Researcher: This site on ribonuclease H from the Bacteroidota/Chlorobiota group mixes aromatic and aliphatic side chains with charged and amide groups. How does a nanobody cover the greasy parts without stripping polar groups of water and leaving them unpaired?

The target sequence is: MGDKLEAYTDGTSLGNPGPGAFSIILIYERAPIVLSRAFRKTTNNRMELMAVVETLNFCKNNNIKYVKIYTDSQLVAKAINEGWLERWNRNGWKTSAKQNVMNIDLWKQFLHYRNFVQPEILWVPGHSGNTYNEKADKIAKQKAKEDAIEIDYGFEQEHISFFD

The starting nanobody is: EVQLQASGGGFVQPGGSLRLSCAASGSTISNKDVGWFRQAPGKEREFVSAIVDYPGETSYYADSVKGRFTISRDNSKNTVYLQMNSLRAEDTATYYCAPFSGVTGYPYPLYWGQGTQVTVSS

Predicted structure:
Amino acid sequence: MGDKLEAYTDGTSLGNPGPGAFSIILIYERAPIVLSRAFRKTTNNRMELMAVVETLNFCKNNNIKYVKIYTDSQLVAKAINEGWLERWNRNGWKTSAKQNVMNIDLWKQFLHYRNFVQPEILWVPGHSGNTYNEKADKIAKQKAKEDAIEIDYGFEQEHISFFD
Amino acid sequence: EVQLQASGGGFVQPGGSLRLSCAASGSTISNKDVGWFRQAPGKEREFVSAIVDYPGETSYYADSVKGRFTISRDNSKNTVYLQMNSLRAEDTATYYCAPFSGVTGYPYPLYWGQGTQVTVSS
Repeated sequence: MGDKLEAYTDGTSLGNPGPGAFSIILIYERAPIVLSRAFRKTTNNRMELMAVVETLNFCKNNNIKYVKIYTDSQLVAKAINEGWLERWNRNGWKTSAKQNVMNIDLWKQFLHYRNFVQPEILWVPGHSGNTYNEKADKIAKQKAKEDAIEIDYGFEQEHISFFD
Repeated sequence: EVQLQASGGGFVQPGGSLRLSCAASGSTISNKDVGWFRQAPGKEREFVSAIVDYPGETSYYADSVKGRFTISRDNSKNTVYLQMNSLRAEDTATYYCAPFSGVTGYPYPLYWGQGTQVTVSS
């Protein structure tokens, strides 16, 4: 069970910023599980990263210690696999050009959940014919069109917590 | 897999108190994000309260219950509690506990277990 969980993730937005959504297809036990959520104003990169972080949160909550995560986001894959995240954490969340790293809130959550779950992040090219990645893309696009009414608090209202 | 079971409902007069329990089995409840939700007949299920692990153990409440309800976790009993004080008729509902997402700030329970009925009536 825990050694075999695979997650196919996608994030999209209908503007940048604009309505957006993420989707996660979990190959968990025998039946796939779909997790998806839409937000009225967000970015493509936020939705790509949020899908990965939410996958780790799902795993933590279900005592799954290892997960293989497929993403077509080069930013997410490189940040995790090439040591960028560790450098940012050490240097106060600055890029090499001394600009603030984007989406620090989600990266900090990723680091927190990685204390409980060992992710293996695998990059896949977008629109490559991978059936689960294509399904994740379609789900996210439909969700963004139909259900994008909720608030991405980390993007819209930095000083307001959930439920305030 | 963590399995969550809500219990502790009952019949109570307005102004009374109840404590609901969300017992976990199959694994520990520590460091898990857990939410309480309720559904009255003919209404949509709504958020009541959550306890989340990040940024540190933090509790959240719907505006309608702030100051009256308190969520807590007891790791030694593998249970999350919802202490409900100053109950009102509008608190009458079936109460459910379920996995909650501290990432999105929204619930994502795939399977709602059996809830526990709370009835507030004079």

Modeller: We can follow that through mutants, each compared with the working design, meaning the best so far. All structures and binding changes here are a computational model's predictions, not observations. Numbering is sequential along each chain, with no antibody scheme, and edits are always in the binder.

Researcher: Take p.Asn31Gln/p.Asp53Tyr. In CDR1, Asn31 hydrogen-bonds through its backbone to target Lys60 and rests against Phe116. In CDR2, Asp53 hydrogen-bonds to target His112. What happens?

Modeller: Predicted binding is greatly reduced, and no reliable pose emerges. Both side chains grow, so crowding is plausible, but neither edit can be singled out.

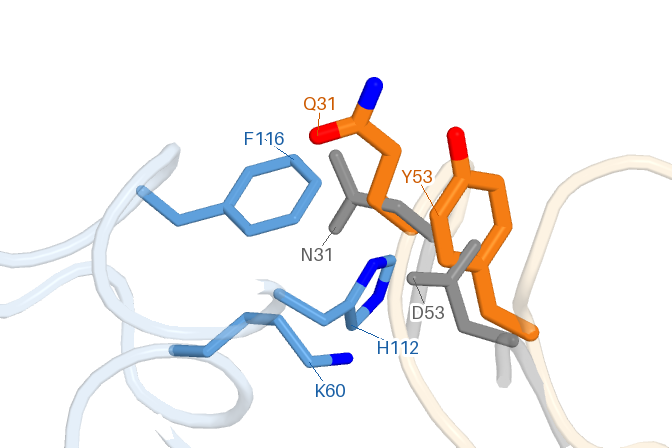
Edits p.Asn31Gln/p.Asp53Tyr overlaid on the earlier pose, with old side chains gray, new ones orange, and target Lys60, His112 and Phe116 blue. The close-ups each come from a single predicted structure, whose polar contacts are dashed; the discussion ignores those that don't recur across predictions.

Researcher: What about p.Asn31Lys/p.Ser101Ile? This changes Asn31 along with Ser101 in CDR3, which hydrogen-bonds to target Glu54 and Asn57.

Modeller: The mutant is far less likely to bind, by the model, and its placement is uncertain. Isoleucine lacks serine's hydroxyl and adds bulk, while the new lysine might repel target Lys60.

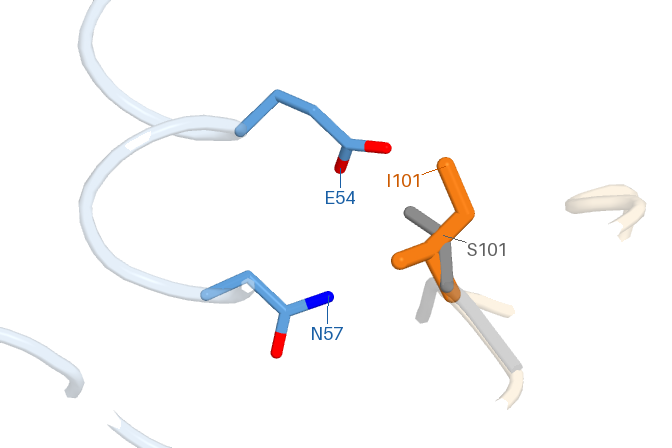
Edit p.Ser101Ile on the earlier pose, beside target Glu54 and Asn57.

Researcher: In p.Asp53Leu/p.Gly102Asp/p.Thr104Gly, Asp53 changes with two CDR3 residues. Gly102 makes a backbone hydrogen bond to target Gln109, and Thr104 lies against target Phe22, Arg37 and Phe39. How does it fare?

Modeller: The modelled interface deteriorates sharply, leaving no trustworthy contacts. Glycine at 104 could leave a gap by the aromatic rings, though either other edit may also contribute.

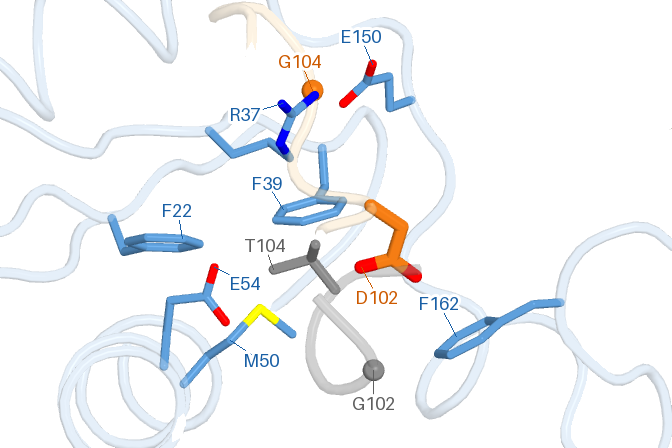
Edits p.Gly102Asp/p.Thr104Gly on the earlier pose, near target Phe22, Arg37, Phe39 and Glu54.

Researcher: And p.Thr104Val alone, against those same rings and target Arg37?

Modeller: Predicted affinity is much lower, with no dependable pose. Valine has nearly threonine's shape, with a methyl replacing the hydroxyl, so polarity seems to matter in this design's setting.

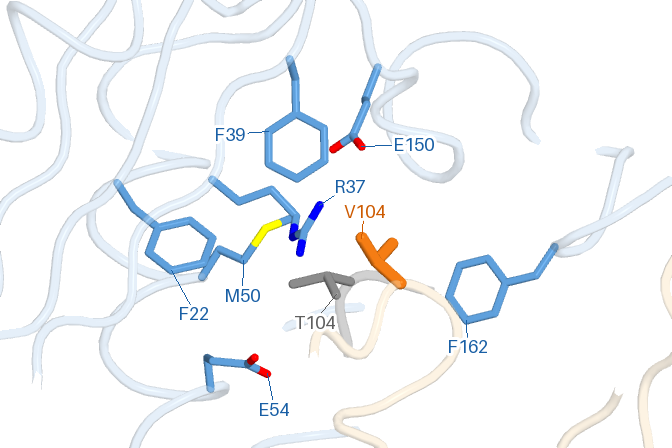
Edit p.Thr104Val on the earlier pose, among target Phe22, Arg37, Phe39 and Met50.

Researcher: Consider p.Asn31Thr/p.Phe100Asp/p.Tyr108Leu. Besides Asn31, it changes Phe100, whose backbone bonds to target Asn61, and Tyr108, also in CDR3, which contacts target Leu35, Glu54 and Phe58 and hydrogen-bonds to Asn57.

Modeller: These edits are predicted to destabilize the complex severely, and the pose is unresolved. Removing two aromatic rings may cost both packing and support for the loop.

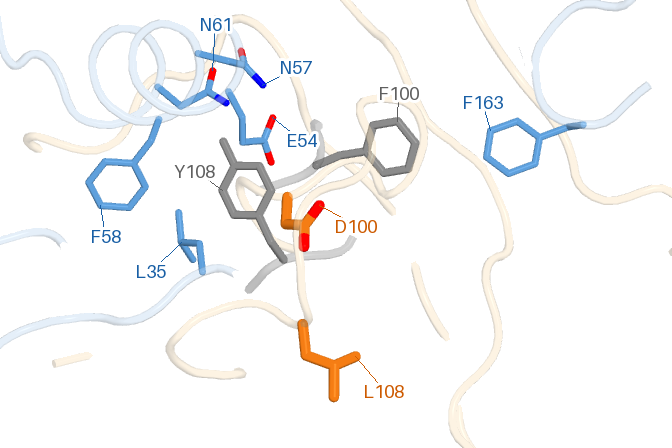
Edits p.Phe100Asp/p.Tyr108Leu on the earlier pose, with target Leu35, Phe58, Asn61 and Phe163.

Researcher: What does p.Asp53Asn/p.Tyr54Phe do? Asp53 bonds to target His112, and its CDR2 neighbour Tyr54 leans on target Lys108, Gln109 and His112.

Modeller: Predicted binding is reduced, though less severely. The new contacts are uncertain. Both shapes are largely preserved, which suggests that the lost charge, the lost hydroxyl or both are useful.

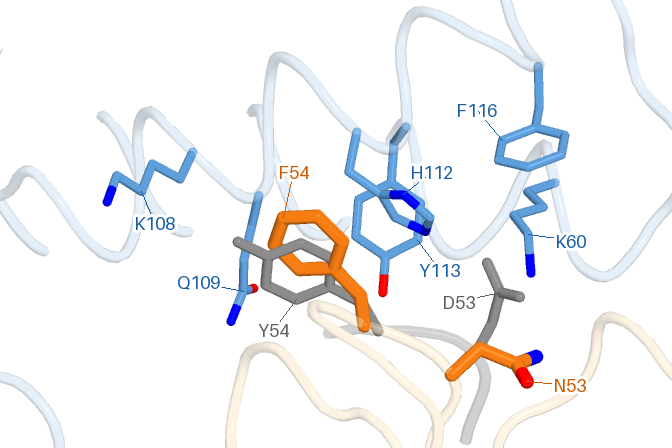
Edits p.Asp53Asn/p.Tyr54Phe beside target Lys108, Gln109 and His112.

Researcher: Then p.Lys32Gln/p.Thr104Arg/p.Tyr108Asn? Lys32 in CDR1 touches target Asn61 and hydrogen-bonds to Asn63, while Thr104 and Tyr108 have the contacts already described.

Modeller: By the model, binding is much less likely, and the nanobody has no clear placement. Arginine may be too long for the space at 104 and asparagine too small at 108, but their effects are entangled.

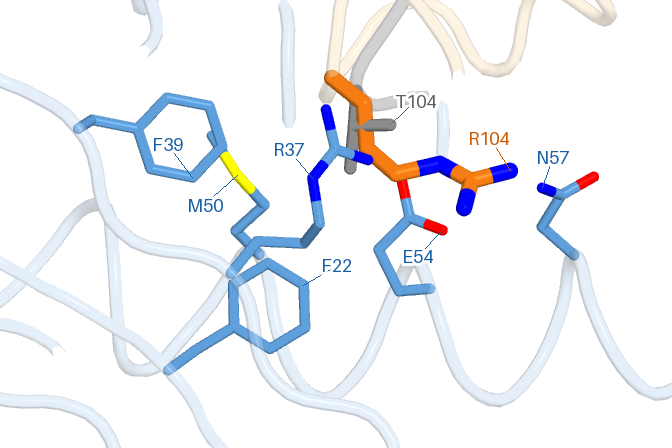
Edit p.Thr104Arg with target Phe22, Arg37, Phe39 and Glu54.

Researcher: In CDR1, Asp33 only grazes target Asn57, Lys60, Asn61 and Tyr113. What comes of p.Asp33Ile?

Modeller: Predicted affinity is lower, without a reliable pose. Such faint contacts don't explain the result; perhaps aspartate helps shape the binder's loops.

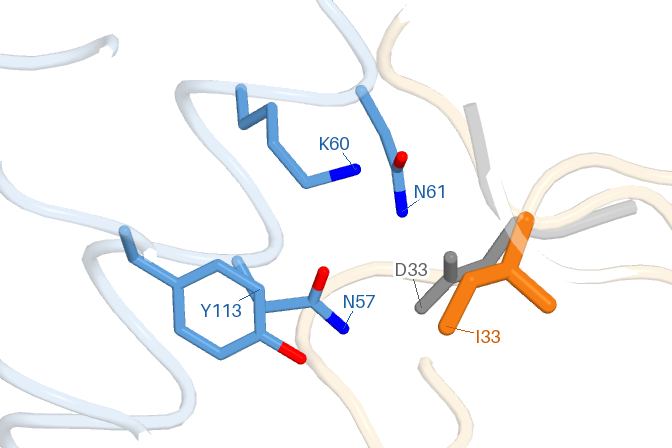
Edit p.Asp33Ile on the earlier pose, near target Asn57, Lys60, Asn61 and Tyr113.

Researcher: In CDR3, Gly105 only brushes target Phe162 and Phe163. What comes of p.Gly105Arg?

Modeller: The modelled interface improves, and this becomes the working design. Arg105 lies against target Tyr153 and Phe162. Its long chain and flat, charged tip suit aromatic rings, which probably outweighs two losses: the Lys32 bond to target Asn63, and Tyr108's packing against target Glu54.

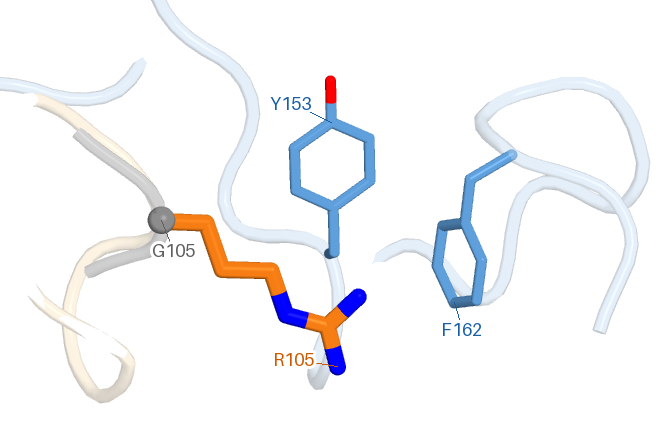
Edit p.Gly105Arg beside target Tyr153 and Phe162.

Researcher: With Arg105 in place, Thr104 touches target Phe22 and Phe39. How does p.Thr104Val fare here?

Modeller: Predicted binding is again greatly reduced, with no credible pose. Those greasy neighbours ought to suit valine, so the contacts alone don't account for it.

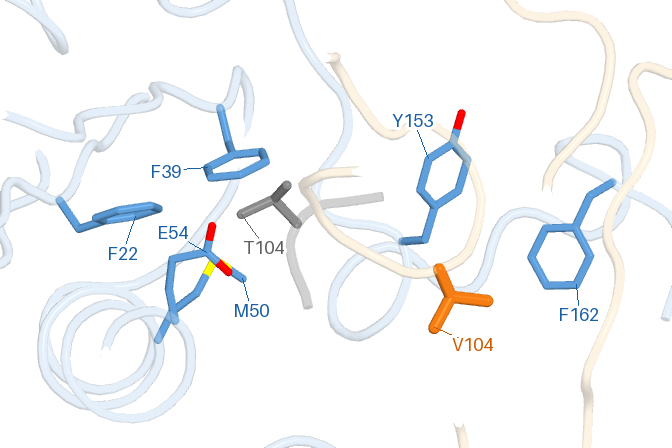
Edit p.Thr104Val on the earlier pose, with target Phe22, Phe39, Met50 and Tyr153.

Researcher: What of p.Val103Ile/p.Arg105Gly/p.Pro109Asp, all in CDR3? Val103 sits against target Val53, Glu54, Asn57 and Tyr113, Arg105 has its aromatic partners, and Pro109 just reaches target Arg37.

Modeller: The modelled interface deteriorates. Ile103 adds contact with target Gln109, Asp109 forms a salt bridge with target Arg37, and Tyr108 gains packing and a hydrogen bond with target Glu54. However, Gly105 scarcely meets target Phe162, and hydrogen bonds from Ser101, Gly102 and Tyr108 to target Asn57, Gln109 and Asn61, respectively, disappear. The losses apparently outweigh even a new salt bridge.

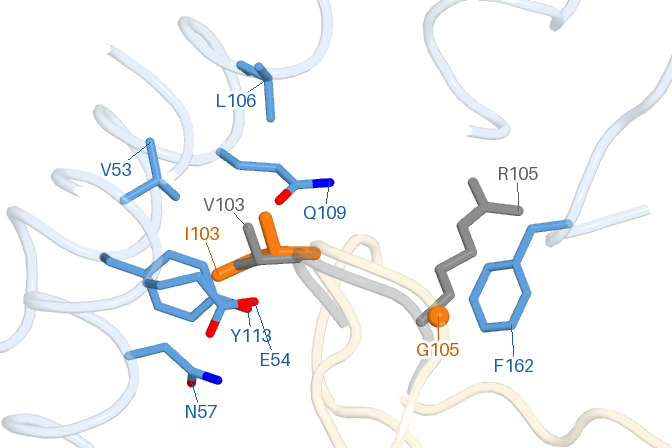
Edits p.Val103Ile/p.Arg105Gly with target Val53, Gln109, Tyr113 and Phe162.

Researcher: And p.Val103Leu/p.Tyr108Lys? Val103 has that same helical surface, and in the working design Tyr108 hydrogen-bonds to target Asn57 and Asn61.

Modeller: Predicted affinity is far lower, and the arrangement is unclear. Leucine branches differently from valine, and flexible lysine may be a poor substitute for a broad ring.

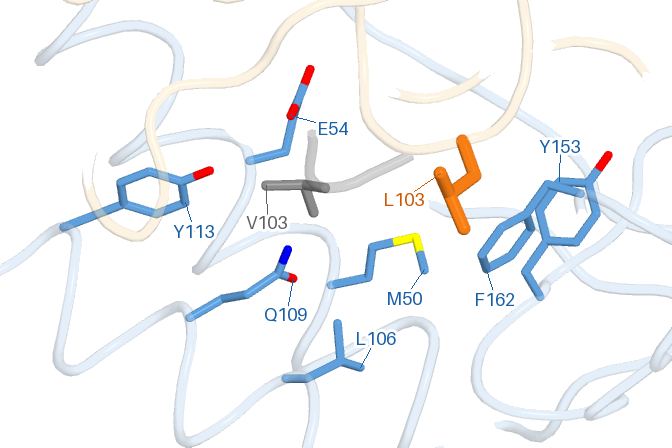
Edit p.Val103Leu on the earlier pose, among target Met50, Leu106, Gln109 and Tyr113.

Researcher: In p.Lys32Tyr/p.Tyr108Lys, the same edit at 108 accompanies a change to Lys32, which rests on target Asn61. What follows?

Modeller: The pair is predicted to destabilize the complex strongly, with no firm pose. Both mutants containing Lys108 fare badly, which casts suspicion on it, although neither isolates it.

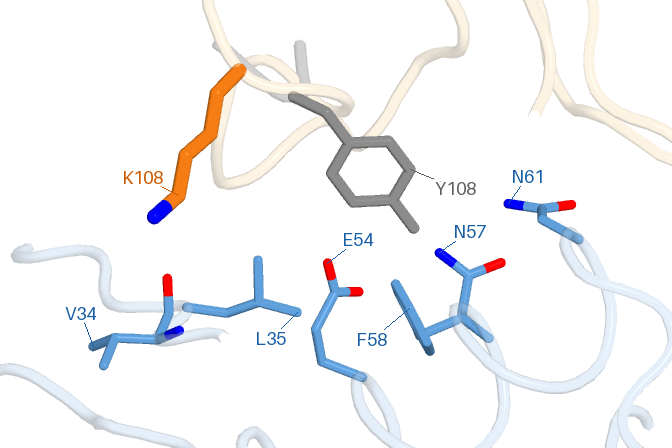
Edit p.Tyr108Lys on the earlier pose, near target Leu35, Asn57, Phe58 and Asn61.

Researcher: What about p.Gly102Pro/p.Tyr108Trp? Gly102 has its backbone bond to target Gln109, and Tyr108 its bonds to target Asn57 and Asn61.

Modeller: Predicted binding is improved, and both edits join the working design. Trp108 contacts target Phe22, Leu35 and Glu54, while Pro102 only skims target Gln109, Tyr113 and Phe162. Val103 gains target Met50 and Leu106, and Pro99 gains target Asn61. Besides the edited residues' old bonds, Asp53 and Ser101 lose their bonds to target His112 and Asn57, and Tyr54 leaves target Lys108. The larger ring may fill space better and proline may stiffen the loop, but the credit belongs to the pair.

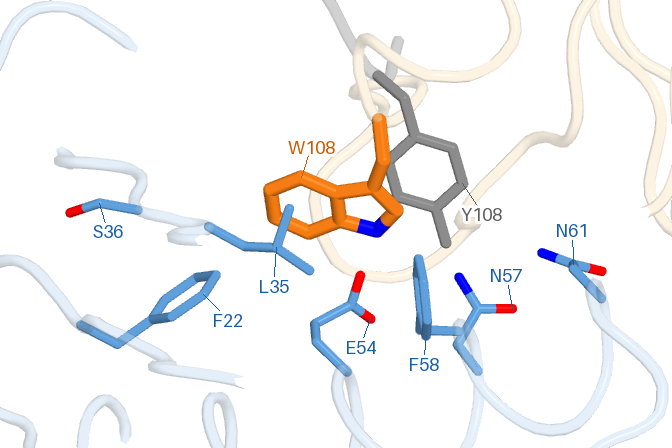
Edit p.Tyr108Trp with target Phe22, Leu35 and Glu54.

Researcher: Consider p.Pro99Tyr/p.Ser101Val/p.Pro109Ser in CDR3. Pro99 touches target Asn61, Ser101 bonds to target Glu54, and Pro109 lightly brushes target Leu35.

Modeller: The modelled interface deteriorates greatly, and no contacts can be trusted. Valine cannot supply serine's hydrogen bond, and replacing two prolines could loosen the loop.

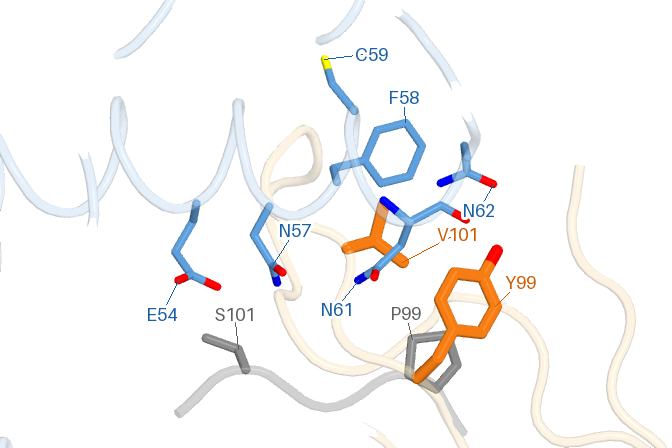
Edits p.Pro99Tyr/p.Ser101Val on the earlier pose, beside target Glu54, Asn57 and Asn61.

Researcher: And p.Ser27Asn/p.Lys32Leu/p.Thr104Val? Ser27 in CDR1 now hardly reaches target Asn63, Lys32 bonds to the backbone of target Lys60, and Thr104 contacts target Phe22, Phe39, Met50 and Glu54.

Modeller: Predicted affinity is higher, and all three edits are carried forward. Asn27 bonds to the backbone of target Lys60 and touches Asn63, Leu32 rests on target Asn61, and Val104 keeps threonine's partners. Gly26's backbone gains a bond to target Asn63 and Trp108 one to target Glu54, while Val103 loses target Leu106.

Valine alone sharply reduces predicted binding in two earlier designs, so context evidently matters. Perhaps the loop with Pro102 and Trp108 accommodates it, or the CDR1 edits compensate. Nothing shows that valine itself helps.

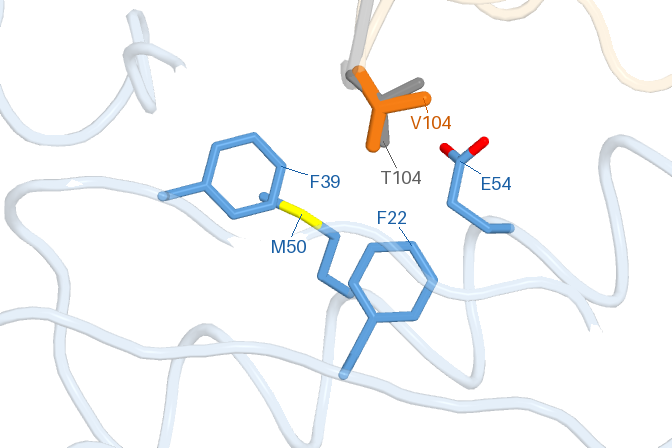
Edit p.Thr104Val among target Phe22, Phe39, Met50 and Glu54.

Researcher: What does p.Pro99Thr/p.Ser101Thr/p.Arg105Lys do? Pro99 and Ser101 still meet target Asn61 and Glu54, and Arg105 lies against target Tyr153, Phe162 and Phe163.

Modeller: This mutant is much less likely to bind, by the model, and has no settled pose. Keeping a hydroxyl at 101 and a positive charge at 105 is not enough here. Threonine's extra methyl, the loss of arginine's flat tip or the loss of proline's rigidity could each be responsible.

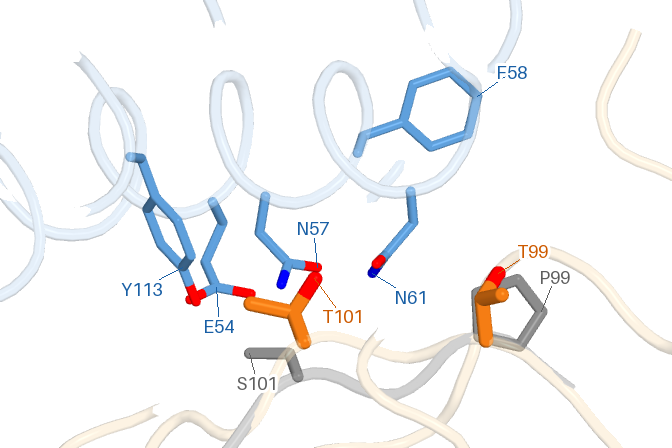
Edits p.Pro99Thr/p.Ser101Thr on the earlier pose, near target Glu54, Asn57 and Asn61.

Researcher: Which design is best overall?

Modeller: The one carrying p.Ser27Asn/p.Lys32Leu/p.Gly102Pro/p.Thr104Val/p.Gly105Arg/p.Tyr108Trp. Its predicted binding is greatly improved over the start, and its interface is modelled with confidence.

Its sequence is: EVQLQASGGGFVQPGGSLRLSCAASGNTISNLDVGWFRQAPGKEREFVSAIVDYPGETSYYADSVKGRFTISRDNSKNTVYLQMNSLRAEDTATYYCAPFSPVVRYPWPLYWGQGTQVTVSS

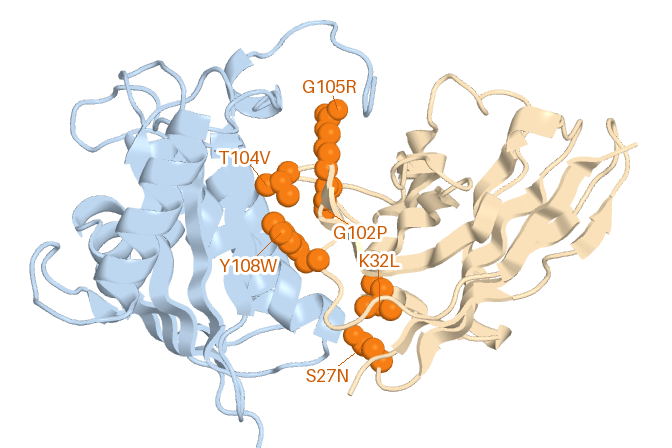
The whole final complex, with the target pale blue, the binder pale orange and side chains that differ from the start as orange spheres.

Researcher: So what does this target want from a binder?

Modeller: The predictions favor a CDR3 that covers the aromatic and aliphatic patches while giving target Glu54 hydrogen-bond partners. The clearest single gain is arginine at 105, against target Tyr153, Phe162 and Phe163. Tryptophan at 108, introduced with proline at 102, covers target Phe22 and Leu35 and bonds to Glu54, as does the small binder residue Ser101. Compact, branched side chains at 103 and 104 meet target Met50, with 104 also against target Phe22 and Phe39.

Around that core, the predictions favor CDR1 hydrogen bonds from Asn27 and the backbones of Gly26 and Asn31 to target Lys60 and Asn63. Leu32 and Pro99 cover target Asn61, while the aromatic Tyr54 meets target His112 and framework Phe47 meets target Phe162 and Phe163.

They disfavor isoleucine at 33, and mutants that put branched residues at 101, remove the ring at 108 or replace Pro99, although those three patterns come only from combined edits. Position 104 adds a caution: whether threonine can become valine appears to depend on the rest of the binder.